The target is a TIGR02391 family protein from Eubacteriales.

Target sequence: MREDYYDAVFEAAKGLAERVRQITGLSSDGGELFQKAFAKGDPYLFFNSMQTDSEKSEFTGVKELLEAIFHLARNPAAHTPKINWRVEETKALDILTLISFAHKYLDECHRMPNK

Starting nanobody, numbered sequentially along the chain: QVQLQESGGGLVQAGGSLRLSCAASGSTLRLSTMGWYRQAPGKEREFVAGINFLGETNYADSVKGRFTISRDNAKNTVYLQMNSLKPEDTAVYYCAVSRRGFFYPGANARGIIDYWGQGTQVTVSS

Predicted structure:
Amino acid sequence: MREDYYDAVFEAAKGLAERVRQITGLSSDGGELFQKAFAKGDPYLFFNSMQTDSEKSEFTGVKELLEAIFHLARNPAAHTPKINWRVEETKALDILTLISFAHKYLDECHRMPNK
Amino acid sequence: QVQLQESGGGLVQAGGSLRLSCAASGSTLRLSTMGWYRQAPGKEREFVAGINFLGETNYADSVKGRFTISRDNAKNTVYLQMNSLKPEDTAVYYCAVSRRGFFYPGANARGIIDYWGQGTQVTVSS
Repeated sequence: MREDYYDAVFEAAKGLAERVRQITGLSSDGGELFQKAFAKGDPYLFFNSMQTDSEKSEFTGVKELLEAIFHLARNPAAHTPKINWRVEETKALDILTLISFAHKYLDECHRMPNK
Repeated sequence: QVQLQESGGGLVQAGGSLRLSCAASGSTLRLSTMGWYRQAPGKEREFVAGINFLGETNYADSVKGRFTISRDNAKNTVYLQMNSLKPEDTAVYYCAVSRRGFFYPGANARGIIDYWGQGTQVTVSS
């Protein structure tokens, strides 16, 4: 198997989505998955009480982080098989660090009751 | 394809130590998450320890403080140092590799494991 920084980022992002599906029981993918999982008023998961404005903002922020990671990992230019288009190791490690950070929020997530 | 070969299992008295190794061949796994699962007779395979692509580690509660996972990317090898072994640690230990992400405890992460080793027996006698 060839080491490919783009492939590593893409695979790690898929793992993040798979974890959200496992927590929520949802079968959708990508942005649809995150929008359903973190839907205001009808979410499929939680990691805080969502009682204060700060807690609600954090909840939305995590949804937006997941969406941003997916956009970065699925960049169309990065999917083009060109030898001159590589994700540098440093950028790849930074994106993987964001994915790791997102997983830490998911460690605190639980499936919403009655979902 | 990636092939995983475990070694270092065996019989040990309670309180003893073993060091498991898992060598990967067929490709470079530097950006992969590697780890260990175990399966006792009549039980489901359970997570033991993982080390992700950033070098961060995670452990099952039952082994925290006694087991240490590490990796040597130059050798494509992951290690599990097992100290203070107990009879309940008796199991077949499986090396696992995921290209998809972070190992996490209690997760049904078997769906994200891309490669499994054939297993090595660890038996802890009282």

All structures and binding changes here are computed predictions, not measurements.

Problem: The starting nanobody is the first baseline. Explain whether arginine in place of its Leu31, with valine in place of Phe53, gains or loses predicted affinity.

Solution: It loses a great deal. In the baseline, Leu31 of CDR1 rests against the target's Tyr5 and Ala8, and Phe53 of CDR2 against its Leu96. The variant has no reliable pose. Adding charge and shrinking a side chain could each spoil this nonpolar packing.

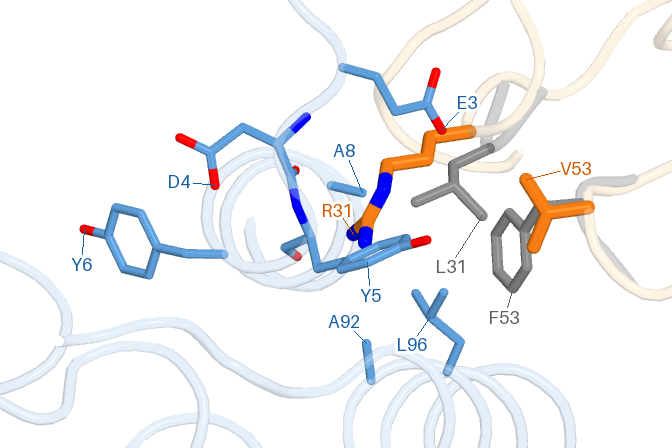
Arg31 and Val53 overlaid on the baseline pose near target Tyr5, Ala8 and Leu96, with old side chains gray, new ones orange and target residues blue. These views use one predicted model apiece and draw its polar contacts as dashes; the discussion ignores those that don't recur across predictions.

Problem: With valine in place of Leu31 and histidine in place of Leu54, is the nanobody a weaker or stronger partner?

Solution: Weaker, the prediction suggests. Leu54 of CDR2 normally leans on the target's Thr97, and the variant cannot be placed with confidence. Valine may fall short of Tyr5 and Ala8, or histidine may be too polar; this round cannot separate them.

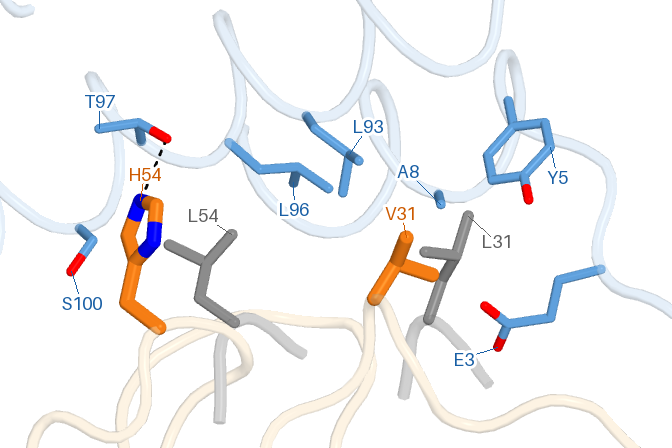
Val31 and His54 with target Tyr5, Ala8 and Thr97.

Problem: What is the expected affinity change for tyrosine in place of Phe102, in CDR3?

Solution: None to speak of. Either ring sits against the target's His103, so the added hydroxyl seems to bring nothing. The baseline keeps phenylalanine.

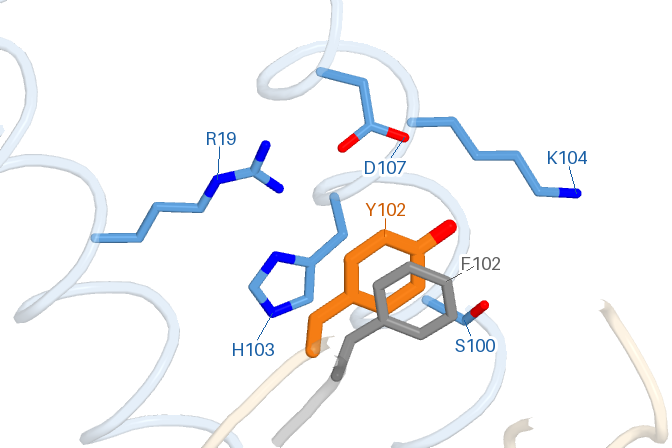
Tyrosine in place of Phe102, beside target His103.

Problem: Does asparagine in place of Glu56, in CDR2, favour binding or disfavour it?

Solution: It is predicted to disfavour it. Glu56 hydrogen-bonds to the target's Ser100 and forms a salt bridge with its Lys104. The variant's pose is uncertain, but a shorter, neutral side chain cannot supply that charge pairing, which probably explains the loss.

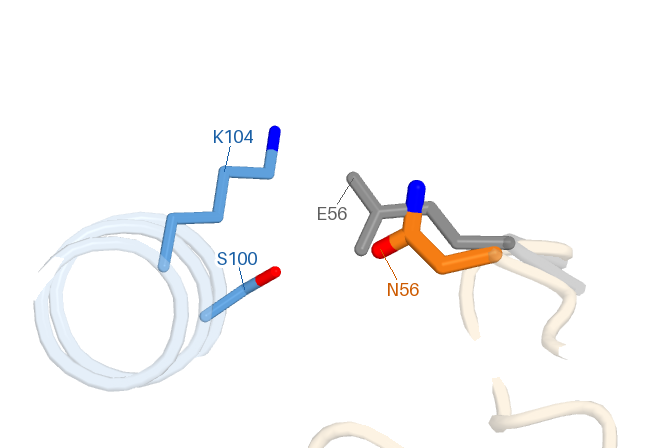
Asn56 overlaid on the baseline pose, with target Ser100 and Lys104.

Problem: Is asparagine in place of Arg30, in CDR1, harmful or helpful to the complex?

Solution: Very harmful, as modelled. Arg30 makes a hydrogen bond to the target's Tyr5 and a salt bridge to its Glu89. Asparagine yields no dependable pose, plausibly because it lacks arginine's reach and charge.

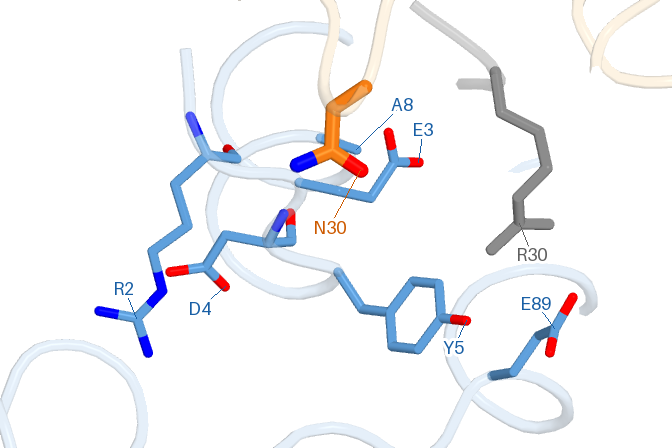
Asn30 overlaid on the baseline pose, near target Tyr5 and Glu89.

Problem: For binding, is arginine in place of Leu31, with alanine in place of Tyr104, an upgrade or a downgrade?

Solution: A large predicted downgrade. Tyr104 of CDR3 lies against the target's Arg19 and hydrogen-bonds to its Gln22. Alanine removes that ring, while arginine again brings charge to a nonpolar contact. No convincing pose emerges, and either mutation could be responsible.

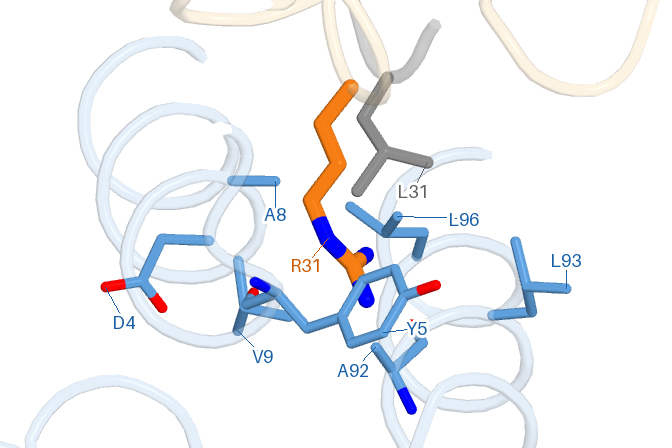
Arg31 overlaid on the baseline pose, near target Tyr5, Ala8 and Leu96.

Problem: Explain whether lysine in place of Gly101, with phenylalanine in place of Tyr115, gains or loses affinity.

Solution: It loses heavily in the prediction. Within CDR3, Gly101 only grazes the target's Ala12, and Tyr115 makes no lasting contact. These contacts do not explain the loss, and the variant's placement is unresolved. The loop may need glycine's small size or flexibility, but neither mutation is tested alone.

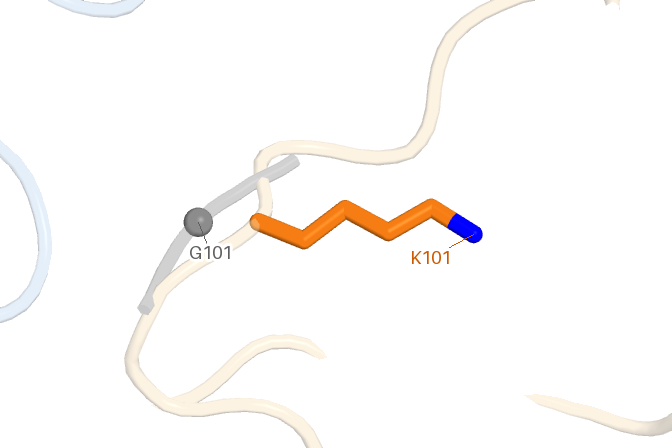
Lysine in place of Gly101, with no target residue close enough to draw.

Problem: Does histidine in place of Arg99, in CDR3, make a weaker or stronger partner?

Solution: Apparently neither, by prediction. Arg99 presses against the target's Glu11, whereas histidine brushes Ala8, Glu11 and Ala12. Arginine's closer contact thus seems dispensable. The baseline is unchanged.

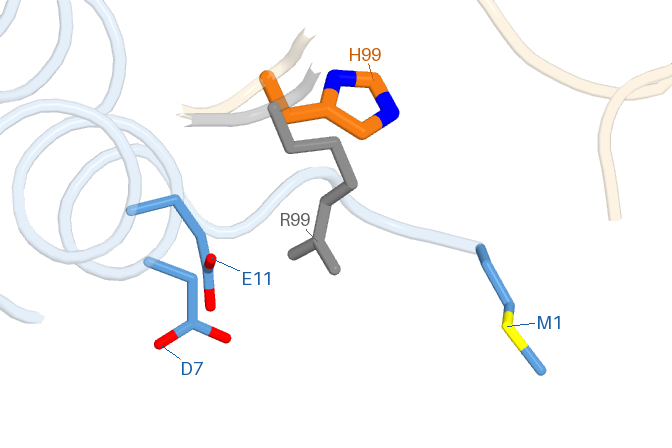
Histidine in place of Arg99, near target Asp7 and Glu11.

Problem: What is the expected affinity change for alanine in place of Thr33, with lysine in place of Arg99?

Solution: An increase, and both mutations enter the baseline. Position 33, in CDR1, has no steady target contact before or after, and Lys99 meets Glu11 more lightly than arginine does. The new contacts lie elsewhere: the nanobody's Arg100 settles against the target's Gly15, and its Tyr104 against His103. CDR3 may be seating better, though neither mutation can take the credit alone.

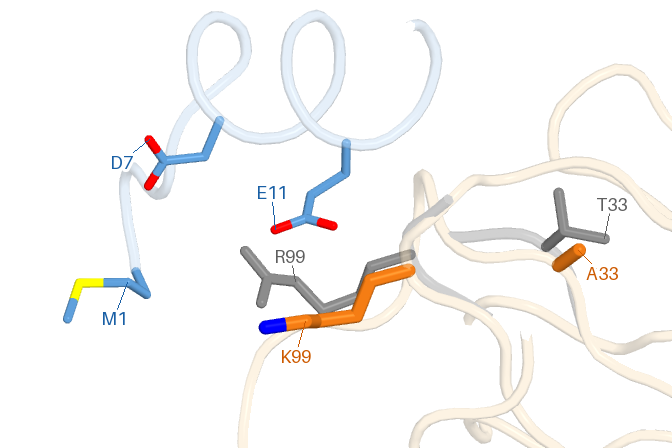
Lys99 and Ala33, with target Met1, Asp7 and Glu11.

Problem: Does glutamate in place of Tyr104 favour binding or disfavour it?

Solution: Disfavours it, in the model. Tyr104 now contacts the target's Arg19 and His103 as well as Gln22. Glutamate might seem a match for Arg19, yet it gives no trustworthy pose. The likely lesson is that this site needs a broad ring more than an opposite charge.

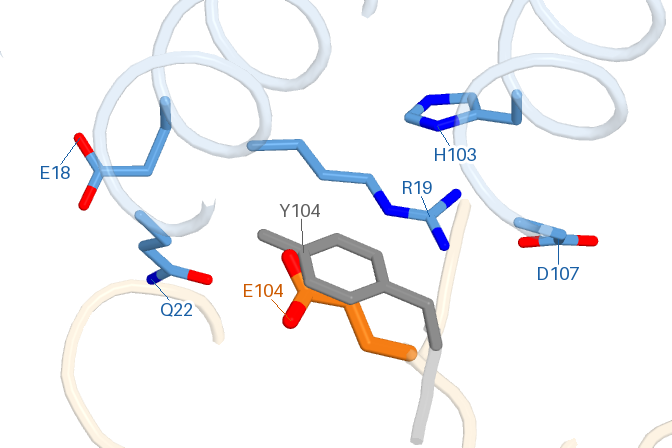
Glutamate in place of Tyr104, near target Arg19, Gln22 and His103.

Problem: Is alanine in place of Ile112, in CDR3, harmful or helpful?

Solution: Neither; it is computed to be roughly neutral. Neither side chain holds a steady contact with the target. The nanobody's Arg100 picks up a salt bridge to the target's Glu18, but without evident benefit, so isoleucine stays.

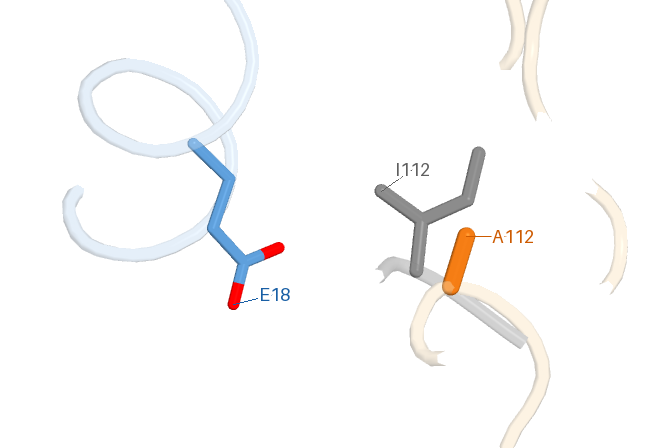
Alanine in place of Ile112, with target Glu18.

Problem: For binding, is valine in place of Leu54 an upgrade or a downgrade?

Solution: A predicted downgrade. In this baseline Leu54 just skims the target's Ser100, while valine nestles against its Leu96. That looks like a good hydrophobic pairing, so the contacts do not account for the result.

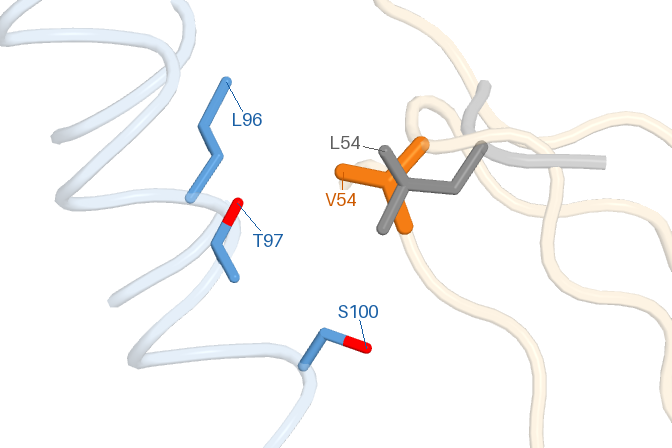
Valine in place of Leu54, near target Leu96, Thr97 and Ser100.

Problem: Explain whether tyrosine in place of Leu31, with asparagine in place of Glu56, gains or loses affinity.

Solution: It is predicted to lose affinity. The variant has no clear pose, and it gives up both leucine's fit against Tyr5 and Ala8 and glutamate's charge pairing with Lys104. Asn56 alone already costs the starting design, so tyrosine's share is unknown.

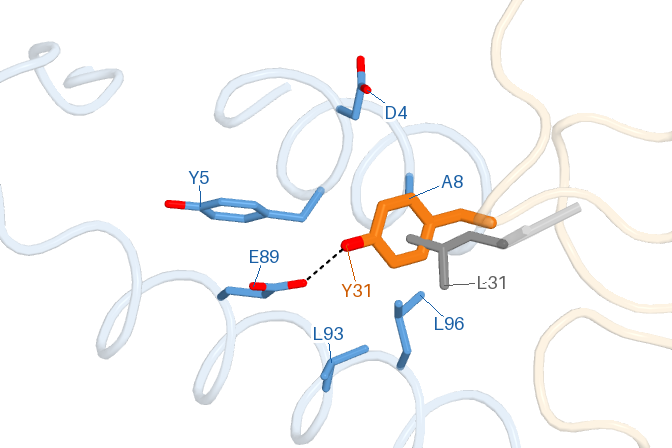
Tyrosine in place of Leu31, near target Tyr5 and Ala8.

Problem: Does asparagine in place of Glu56, with tyrosine in place of Asn108, make a weaker or stronger partner?

Solution: Much weaker, the model indicates. Asn108 of CDR3 shares a backbone hydrogen bond with the target's Gln22. A bulky ring might shift that part of the loop, adding to the loss of Glu56's salt bridge, but the pose is too uncertain to tell.

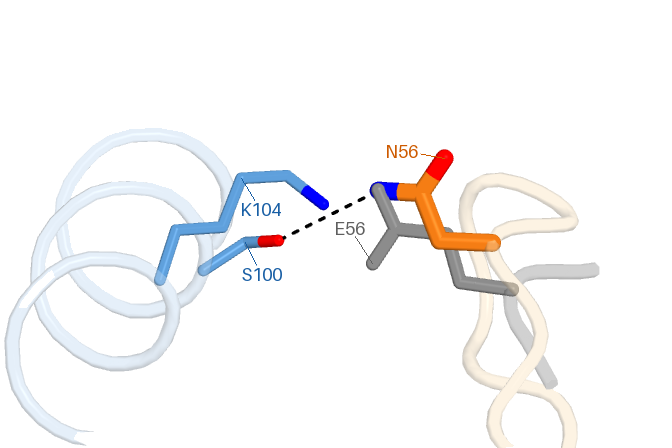
Asparagine in place of Glu56, with target Ser100 and Lys104.

Problem: What is the expected affinity change for tryptophan in place of Leu31?

Solution: A large decrease. Leucine's packing against the target's Tyr5 and Ala8 gives way to no settled pose. This mutation stands alone, and it suggests that being hydrophobic is not enough here. Since variants carrying valine, arginine or tyrosine also fare worse, leucine's size and shape probably matter.

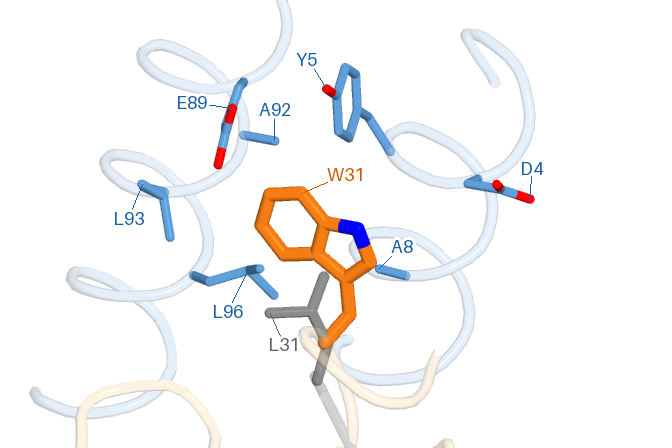
Tryptophan in place of Leu31, near target Tyr5, Ala8 and Leu96.

Problem: Does tryptophan in place of Tyr104 favour binding or disfavour it?

Solution: It is predicted to favour it greatly, and it joins the baseline. Tryptophan keeps the packing against the target's Arg19 and His103 but drops the hydrogen bond to Gln22. Elsewhere, the nanobody's Arg110 gains a backbone hydrogen bond with Gln22, and its Ile112 comes to rest on Glu18. The wider ring presumably covers the flat arginine and histidine groups better and helps seat the loop.

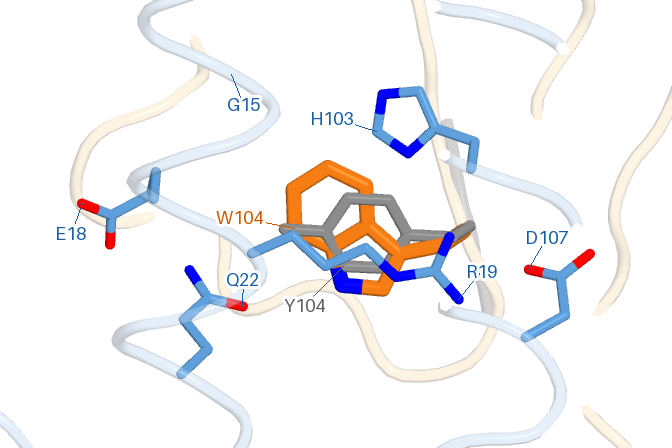
Tryptophan in place of Tyr104, near target Arg19, Gln22 and His103.

The best design overall carries Ala33, Lys99 and Trp104. Its predicted binding is far better than the starting nanobody's, and its interface is modelled with moderate confidence.

Final sequence: QVQLQESGGGLVQAGGSLRLSCAASGSTLRLSAMGWYRQAPGKEREFVAGINFLGETNYADSVKGRFTISRDNAKNTVYLQMNSLKPEDTAVYYCAVSKRGFFWPGANARGIIDYWGQGTQVTVSS

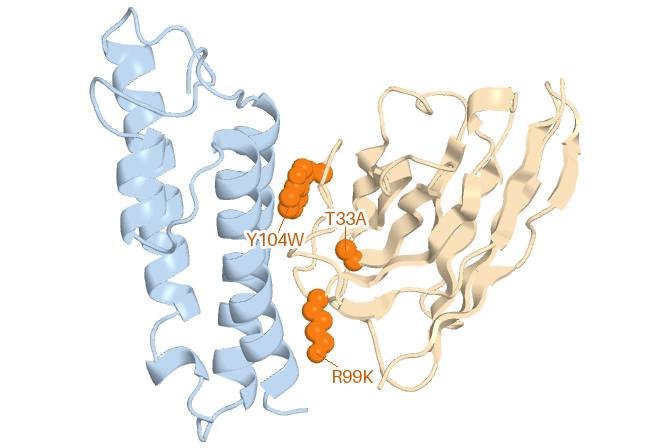
The final complex, with the target pale blue, the nanobody pale orange and the changed side chains as orange spheres.

On this helical face, the predictions favour a large aromatic at nanobody position 104, over the target's Arg19 and His103. At 102, phenylalanine contacts the target's Ala12, Ile99, Ser100 and His103, and tyrosine does about as well in the starting design. They also favour Leu31 against Tyr5 and Ala8, a long Arg30 reaching Tyr5, and an acidic Glu56 for Ser100 and Lys104. Lys99, lying against Glu11, is favoured together with Ala33.

The nanobody's Phe53 on Leu96, Arg100 paired with Glu11, and the backbone hydrogen bonds of Asn108 and Arg110 with Gln22 also support the modelled interface, though none is tested alone. The predictions argue against asparagine at 30 or 56, tryptophan at 31, valine at 54 and glutamate at 104, and more tentatively against any other replacement of Leu31 or a long side chain at Gly101.